Engineer: What surface does the binder cover on this target, a C-type lysozyme inhibitor domain-containing protein from an unclassified Pseudomonas?

Target: MRNITLLLLSGLLLTACSSQPEPAITDGWTRWVCETQVEVLWRYTDSRQEAVDLRLGGDDIVHRLRMQKSASGALYSDPLLAFHTNGKEAVIYRPSNDQVIGRFCKAP

Starting minibinder: PKSAREEFEEIMEEIYEELKEEGVSEEELKRYRLVGIRFSMALFSEDSEIPLEKRGEYFEKHADPRHAESTKRLRKLYEKKYKERNQ

Co-folded model of the target and the binder:
Amino acid sequence: MRNITLLLLSGLLLTACSSQPEPAITDGWTRWVCETQVEVLWRYTDSRQEAVDLRLGGDDIVHRLRMQKSASGALYSDPLLAFHTNGKEAVIYRPSNDQVIGRFCKAP
Amino acid sequence: PKSAREEFEEIMEEIYEELKEEGVSEEELKRYRLVGIRFSMALFSEDSEIPLEKRGEYFEKHADPRHAESTKRLRKLYEKKYKERNQ
Repeated sequence: MRNITLLLLSGLLLTACSSQPEPAITDGWTRWVCETQVEVLWRYTDSRQEAVDLRLGGDDIVHRLRMQKSASGALYSDPLLAFHTNGKEAVIYRPSNDQVIGRFCKAP
Repeated sequence: PKSAREEFEEIMEEIYEELKEEGVSEEELKRYRLVGIRFSMALFSEDSEIPLEKRGEYFEKHADPRHAESTKRLRKLYEKKYKERNQ
């Protein structure tokens, strides 16, 4: 039911009207695919979007990457892995040697 | 007809091959390729508020400091080849 209508509606309807359910960025993974067919699973770790969790296809290791300063888009990195998004695409690379792991990663 | 991004990528592949022929190390080629991808993303971002004609300069000015020389060189090589193709 569903309708919190009558009791709470009189007091809480105003709060319910202000609450468009926020899409949960909590337990779902966003799946992207790079031109090299590398699969990427990633998600924001919190609502401030200051870090992401990232898994490369098939790998059980979860990389927690923190936002870094960037001229465009958003750069998330640790010493081993970088995930740089710009618009609706990304590049994934190793910061230590600039090796590209996946280019032009985007939603399928 | 070939898109602007497809032409950009063709020009970049020519540049990488020429750099390789000049003796640029494989380590440096990896860097050039990464810089080229970030350059492509900066130029062709649908969400950028930077005017199209200023994106190259902005990209170079705000590039990763570790890549500053490679970024400057790659941008100059791209501009030269673009002019040669579109005289």

Analyst: Mainly a face of strands and loops. The binder's second helix lies across the target's Val91, Tyr93, Val100 and Phe104, while salt bridges reach the target's Glu89, Asp98 and Arg103. All structures and effects on binding here are computational predictions, not measurements.

Engineer: Every swap is in the binder. Does Ile37Leu/Tyr58Arg tend to improve or spoil binding?

Analyst: It is predicted to spoil it. In helix 2, Leu37 keeps isoleucine's contacts with the target's Val100, Arg103 and Phe104 but misses Val91. In helix 3, Arg58 only grazes the target's Ala71, where tyrosine rests. Looser packing may be responsible, and the start remains the working design.

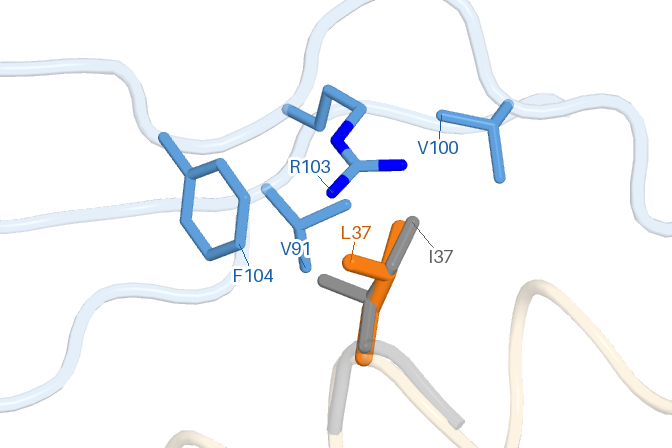
Ile37Leu beside the target's Val91, Val100, Arg103 and Phe104, with the old side chain gray, the new orange and target residues blue. Here and below, any dashes link polar atoms that lie close in one sampled model; the text goes by what most predictions agree on, which may be fewer bonds.

Engineer: Say whether Lys30Leu/Leu34Tyr hurts or helps.

Analyst: It hurts predicted binding, so we drop it. Leu30 still touches the target's Gln99 but lacks lysine's hydrogen bond. Tyr34 keeps leucine's packing and adds a hydrogen bond to the target's Tyr93. These contacts don't clearly explain the decline.

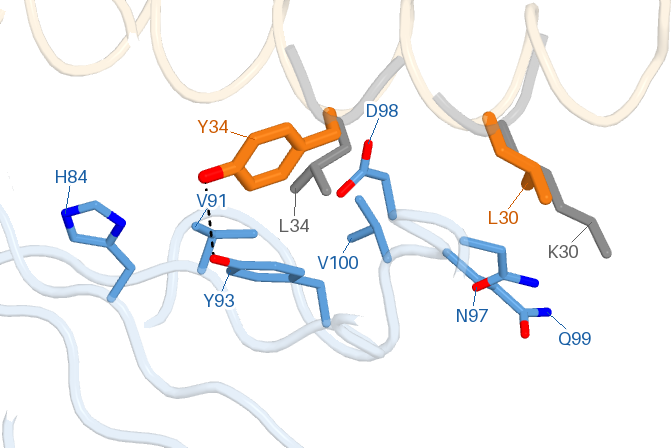
Lys30Leu/Leu34Tyr near the target's Tyr93, Asp98, Gln99 and Val100.

Engineer: Does binding survive Ser45Asn/Ser70Arg intact?

Analyst: Yes, and it is predicted to improve, making this the working design. Loop residue Asn45 hydrogen-bonds to the target's Asn86, as serine does, and position 70 in helix 4 has no steady contact either way. The benefit may be indirect: the binder's Asp47 gains a salt bridge to the target's Lys88, and its Arg38 a hydrogen bond to Tyr93.

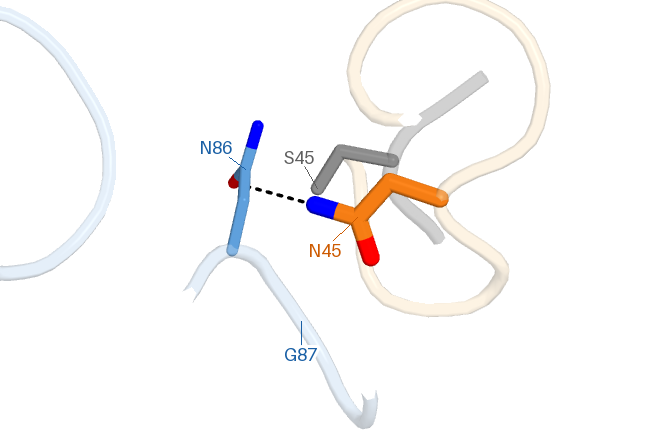
Ser45Asn beside the target's Asn86 and Gly87.

Engineer: Would Lys30Glu/Ser40Phe help or hurt the interaction?

Analyst: Hurt badly, in the model, so we discard it. Glu30 loses the hold on the target's Gln99 and brings negative charge near its Asp98. In helix 2, Phe40 touches the target's Phe104 as serine does, but the binder's Glu9 and Met41 lose that ring, perhaps crowded out.

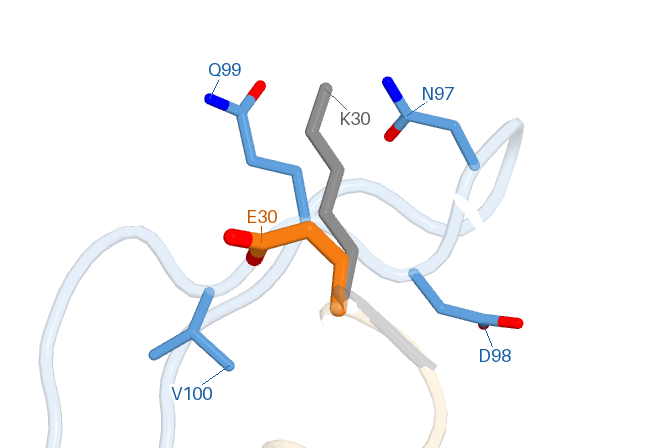
Lys30Glu near the target's Asp98, Gln99 and Val100.

Engineer: Does Glu9Ser/Leu34Ile improve or spoil binding?

Analyst: It spoils predicted binding severely and isn't kept. In helix 1, Ser9 gives up glutamate's salt bridge to the target's Arg103 and its packing on Phe104. Ile34, branching closer to the backbone than leucine, misses the target's Val91. Either loss could contribute.

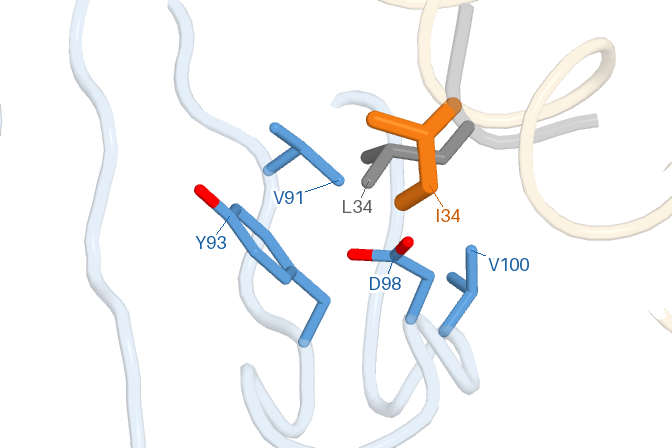
Leu34Ile among the target's Val91, Tyr93, Asp98 and Val100.

Engineer: Tell me whether Arg31Tyr/Arg66Lys hurts or helps.

Analyst: It hurts, by prediction, and we leave it. Both arginines form salt bridges with the target's Asp98. Lys66, in a loop, preserves its bridge, while uncharged Tyr31 in helix 2 only packs there. The missing charge pair is a plausible cause.

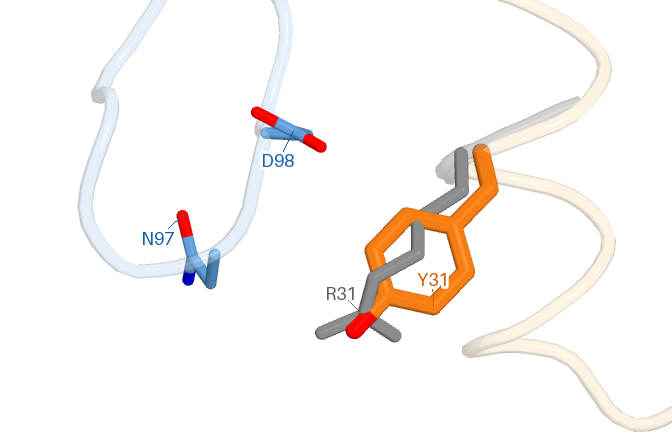
Arg31Tyr beside the target's Asn97 and Asp98.

Engineer: Does binding come through Lys30Ile/Ile37Thr intact?

Analyst: Yes, the computed binding improves, and this becomes the working design. Ile30 rests on the target's Gln99 without lysine's hydrogen bond. The smaller Thr37 keeps the target's Val91 and Arg103 but releases Val100 and Phe104. The contacts don't explain the gain, and neither swap can take sole credit.

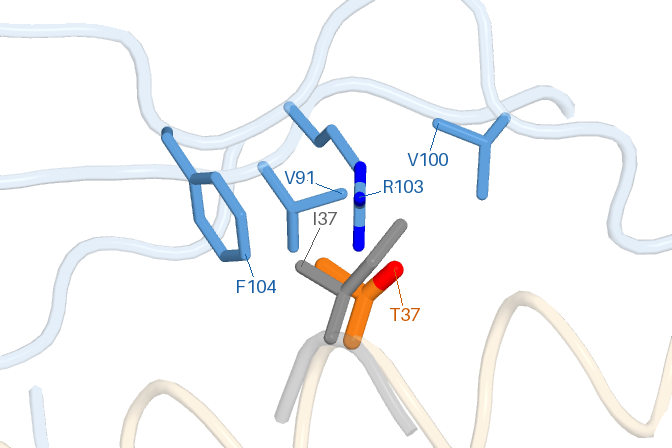
Ile37Thr near the target's Val91, Val100, Arg103 and Phe104.

Engineer: Would Glu9Ile/Met41His help or hurt?

Analyst: Hurt, with a large predicted drop, so it goes. Ile9 keeps the target's Phe104 but cannot pair with Arg103. In helix 2, His41 loses the target's Asn86 and hydrogen-bonds to Phe104's backbone. A polar ring may suit this largely nonpolar patch less than flexible methionine.

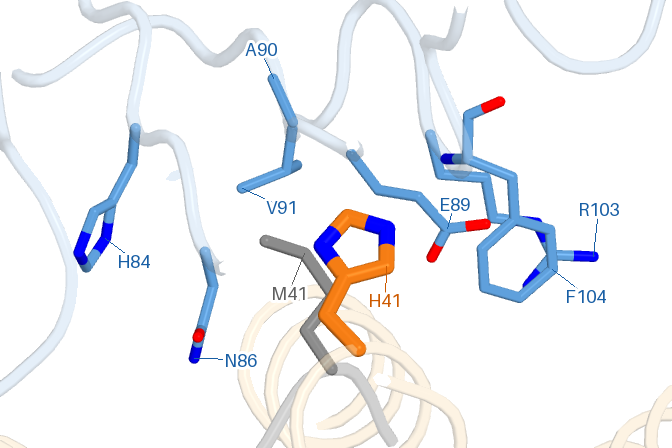
Met41His among the target's Asn86, Glu89, Ala90, Val91 and Phe104.

Engineer: Does Arg5Met/Arg31Met tend to improve or spoil things?

Analyst: It spoils predicted binding drastically and is rejected. Arg5 in helix 1 bridges to the target's Glu89, and Arg31 to its Asp98. Neutral methionines can do neither, which may be why no reliable bound arrangement emerges.

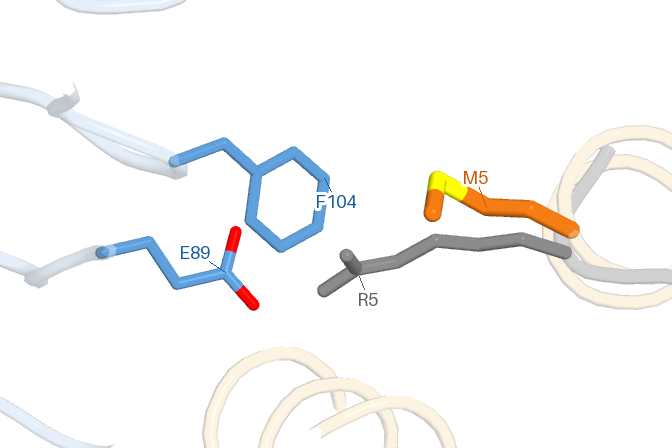
Arg5Met laid onto the earlier design's pose, near the target's Glu89 and Phe104.

Engineer: Say whether Asp47Thr/Arg66Ile hurts or helps.

Analyst: It hurts heavily in the prediction, so the working design stands. These loop swaps remove salt bridges to the target's Lys88 and Asp98, and neither replacement finds a steady partner. The binder shifts and its His67 also lets go of Asp98, suggesting these loops help position it.

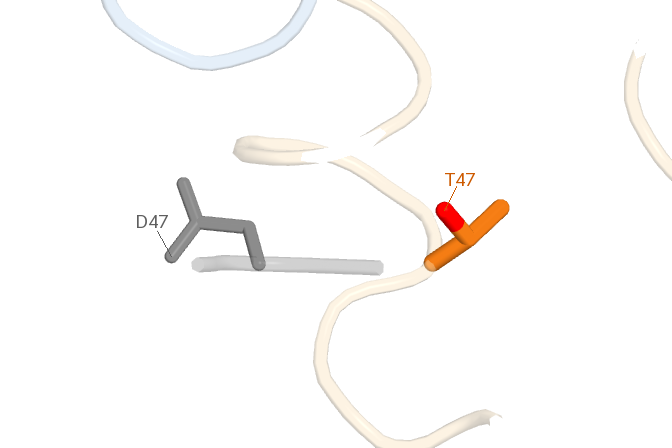
Asp47Thr with the old binder laid onto the new pose and no target residue close enough to draw.

Engineer: Does binding survive Glu9Thr/Ala42Phe?

Analyst: Yes, predicted binding is about unchanged, and we keep the working design. Thr9 loses the target's Arg103 and Phe104. In helix 2, Ala42 only brushes the target's Asn86, whereas the larger Phe42 reaches Ser72. Either that compensates, or the binder's Glu9 matters less than its contacts suggest.

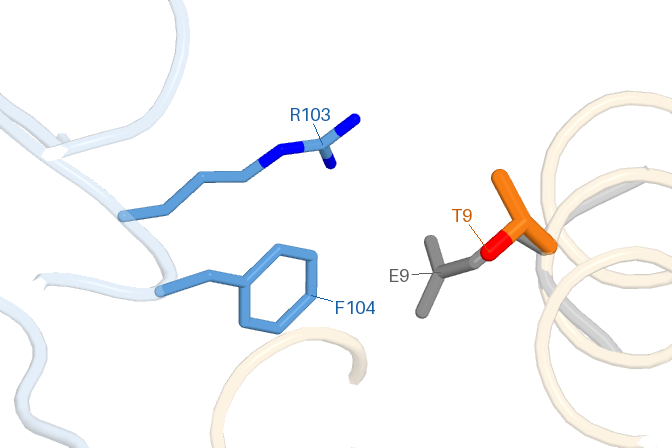
Glu9Thr near the target's Arg103 and Phe104.

Engineer: Would Arg31Lys/Arg66His help or hurt?

Analyst: Neither, really, in the model, so it isn't adopted. Lys31 preserves the salt bridge to the target's Asp98, while His66 loses its bridge and hardly reaches. Set against Arg31Tyr/Arg66Lys, this suggests charge matters more at binder position 31 than at 66.

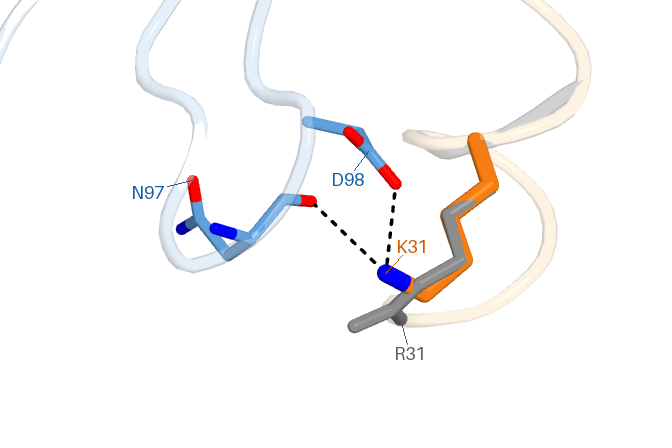
Arg31Lys near the target's Asn97 and Asp98, with the old binder laid onto the new pose.

Engineer: Does Leu34Arg/Asp47Trp improve or spoil binding?

Analyst: It is expected to spoil it badly and is set aside. Arg34 puts charge where leucine meets the target's Tyr93 and Val100, and Trp47 cannot form aspartate's bridge to Lys88. No trustworthy pose results, so those explanations are inferences.

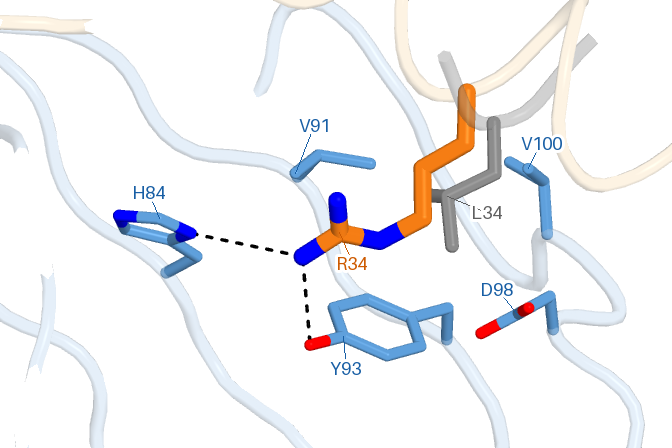
Leu34Arg near the target's Val91, Tyr93, Asp98 and Val100.

Engineer: Tell me whether Ile30Met/Leu34Gly hurts or helps.

Analyst: It hurts predicted binding greatly, and we pass. Met30 retains the target's Gln99, but Gly34 loses Tyr93 and Asp98 and scarcely meets Val100. Glycine probably leaves a gap and may loosen the helix.

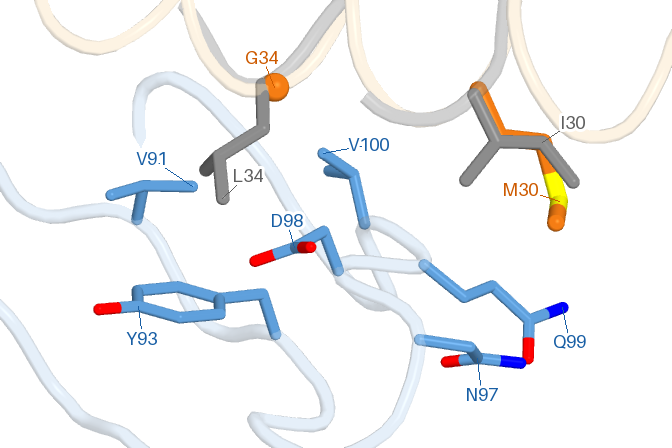
Ile30Met/Leu34Gly near the target's Tyr93, Asp98, Gln99 and Val100.

Engineer: Does binding stay intact with Leu34Ala/Met41Phe?

Analyst: No, it weakens sharply in the prediction, and isn't carried forward. The model finds no dependable pose. Alanine may underfill leucine's place on the target's Tyr93 and Val100, while rigid phenylalanine may not fit methionine's niche by Val91 and Phe104.

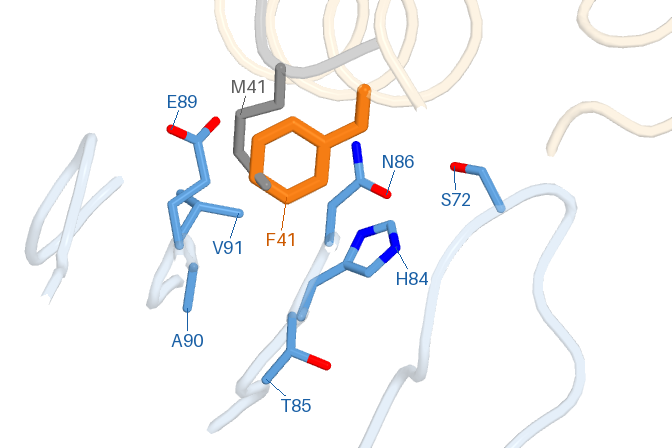
Met41Phe near the target's Asn86, Glu89, Ala90 and Val91.

Engineer: Would Arg38Asn/Asn45Ala help or hurt?

Analyst: Hurt, by prediction, so it stays out. The shorter Asn38 in helix 2 loses arginine's hydrogen bond to the target's Tyr93, and Ala45 cannot replace the bond to Asn86. Those polar links probably help seat the binder.

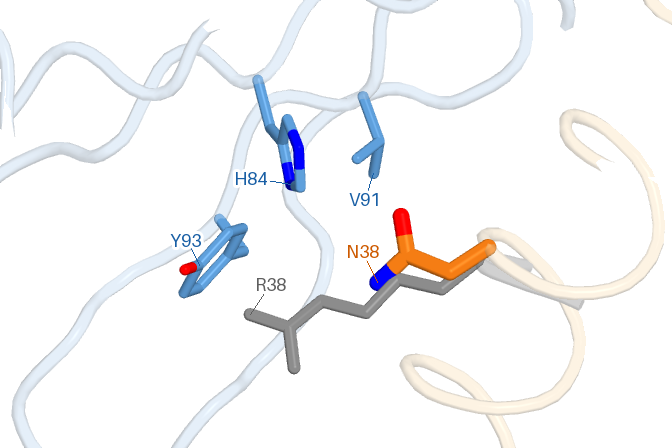
Arg38Asn near the target's His84, Val91 and Tyr93.

Engineer: Which design comes out best?

Analyst: The one carrying Lys30Ile/Ile37Thr/Ser45Asn/Ser70Arg, which is predicted to bind better than the start and has a confidently modelled interface.

Final sequence: PKSAREEFEEIMEEIYEELKEEGVSEEELIRYRLVGTRFSMALFNEDSEIPLEKRGEYFEKHADPRHAERTKRLRKLYEKKYKERNQ

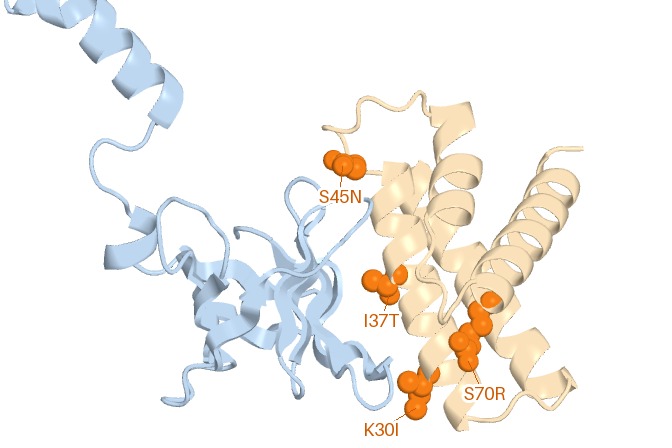
The whole final complex, with the target pale blue, the binder pale orange and side chains changed from the start as orange spheres.

Engineer: What does this target want from a binder?

Analyst: Swaps come in pairs, so individual roles are inferred. The predictions favor a nonpolar center on helix 2: Leu34 against the target's Tyr93 and Val100, and flexible Met41 against its Val91 and Phe104. The binder's Ile30 and small Thr37 work well together alongside.

Around that center, they favor positive binder residues at 5 and 31, facing the target's Glu89 and Asp98, and a negative one at 47, facing Lys88. They also favor hydrogen bonders at binder positions 38 and 45, for the target's Tyr93 and Asn86. The binder's Glu9 and Arg66 look more negotiable. The predictions argue against replacing Leu34, putting rings at 41, combining an acid at 30 with bulk at 40, or removing the charges at 5 and 31, or 47 and 66, together.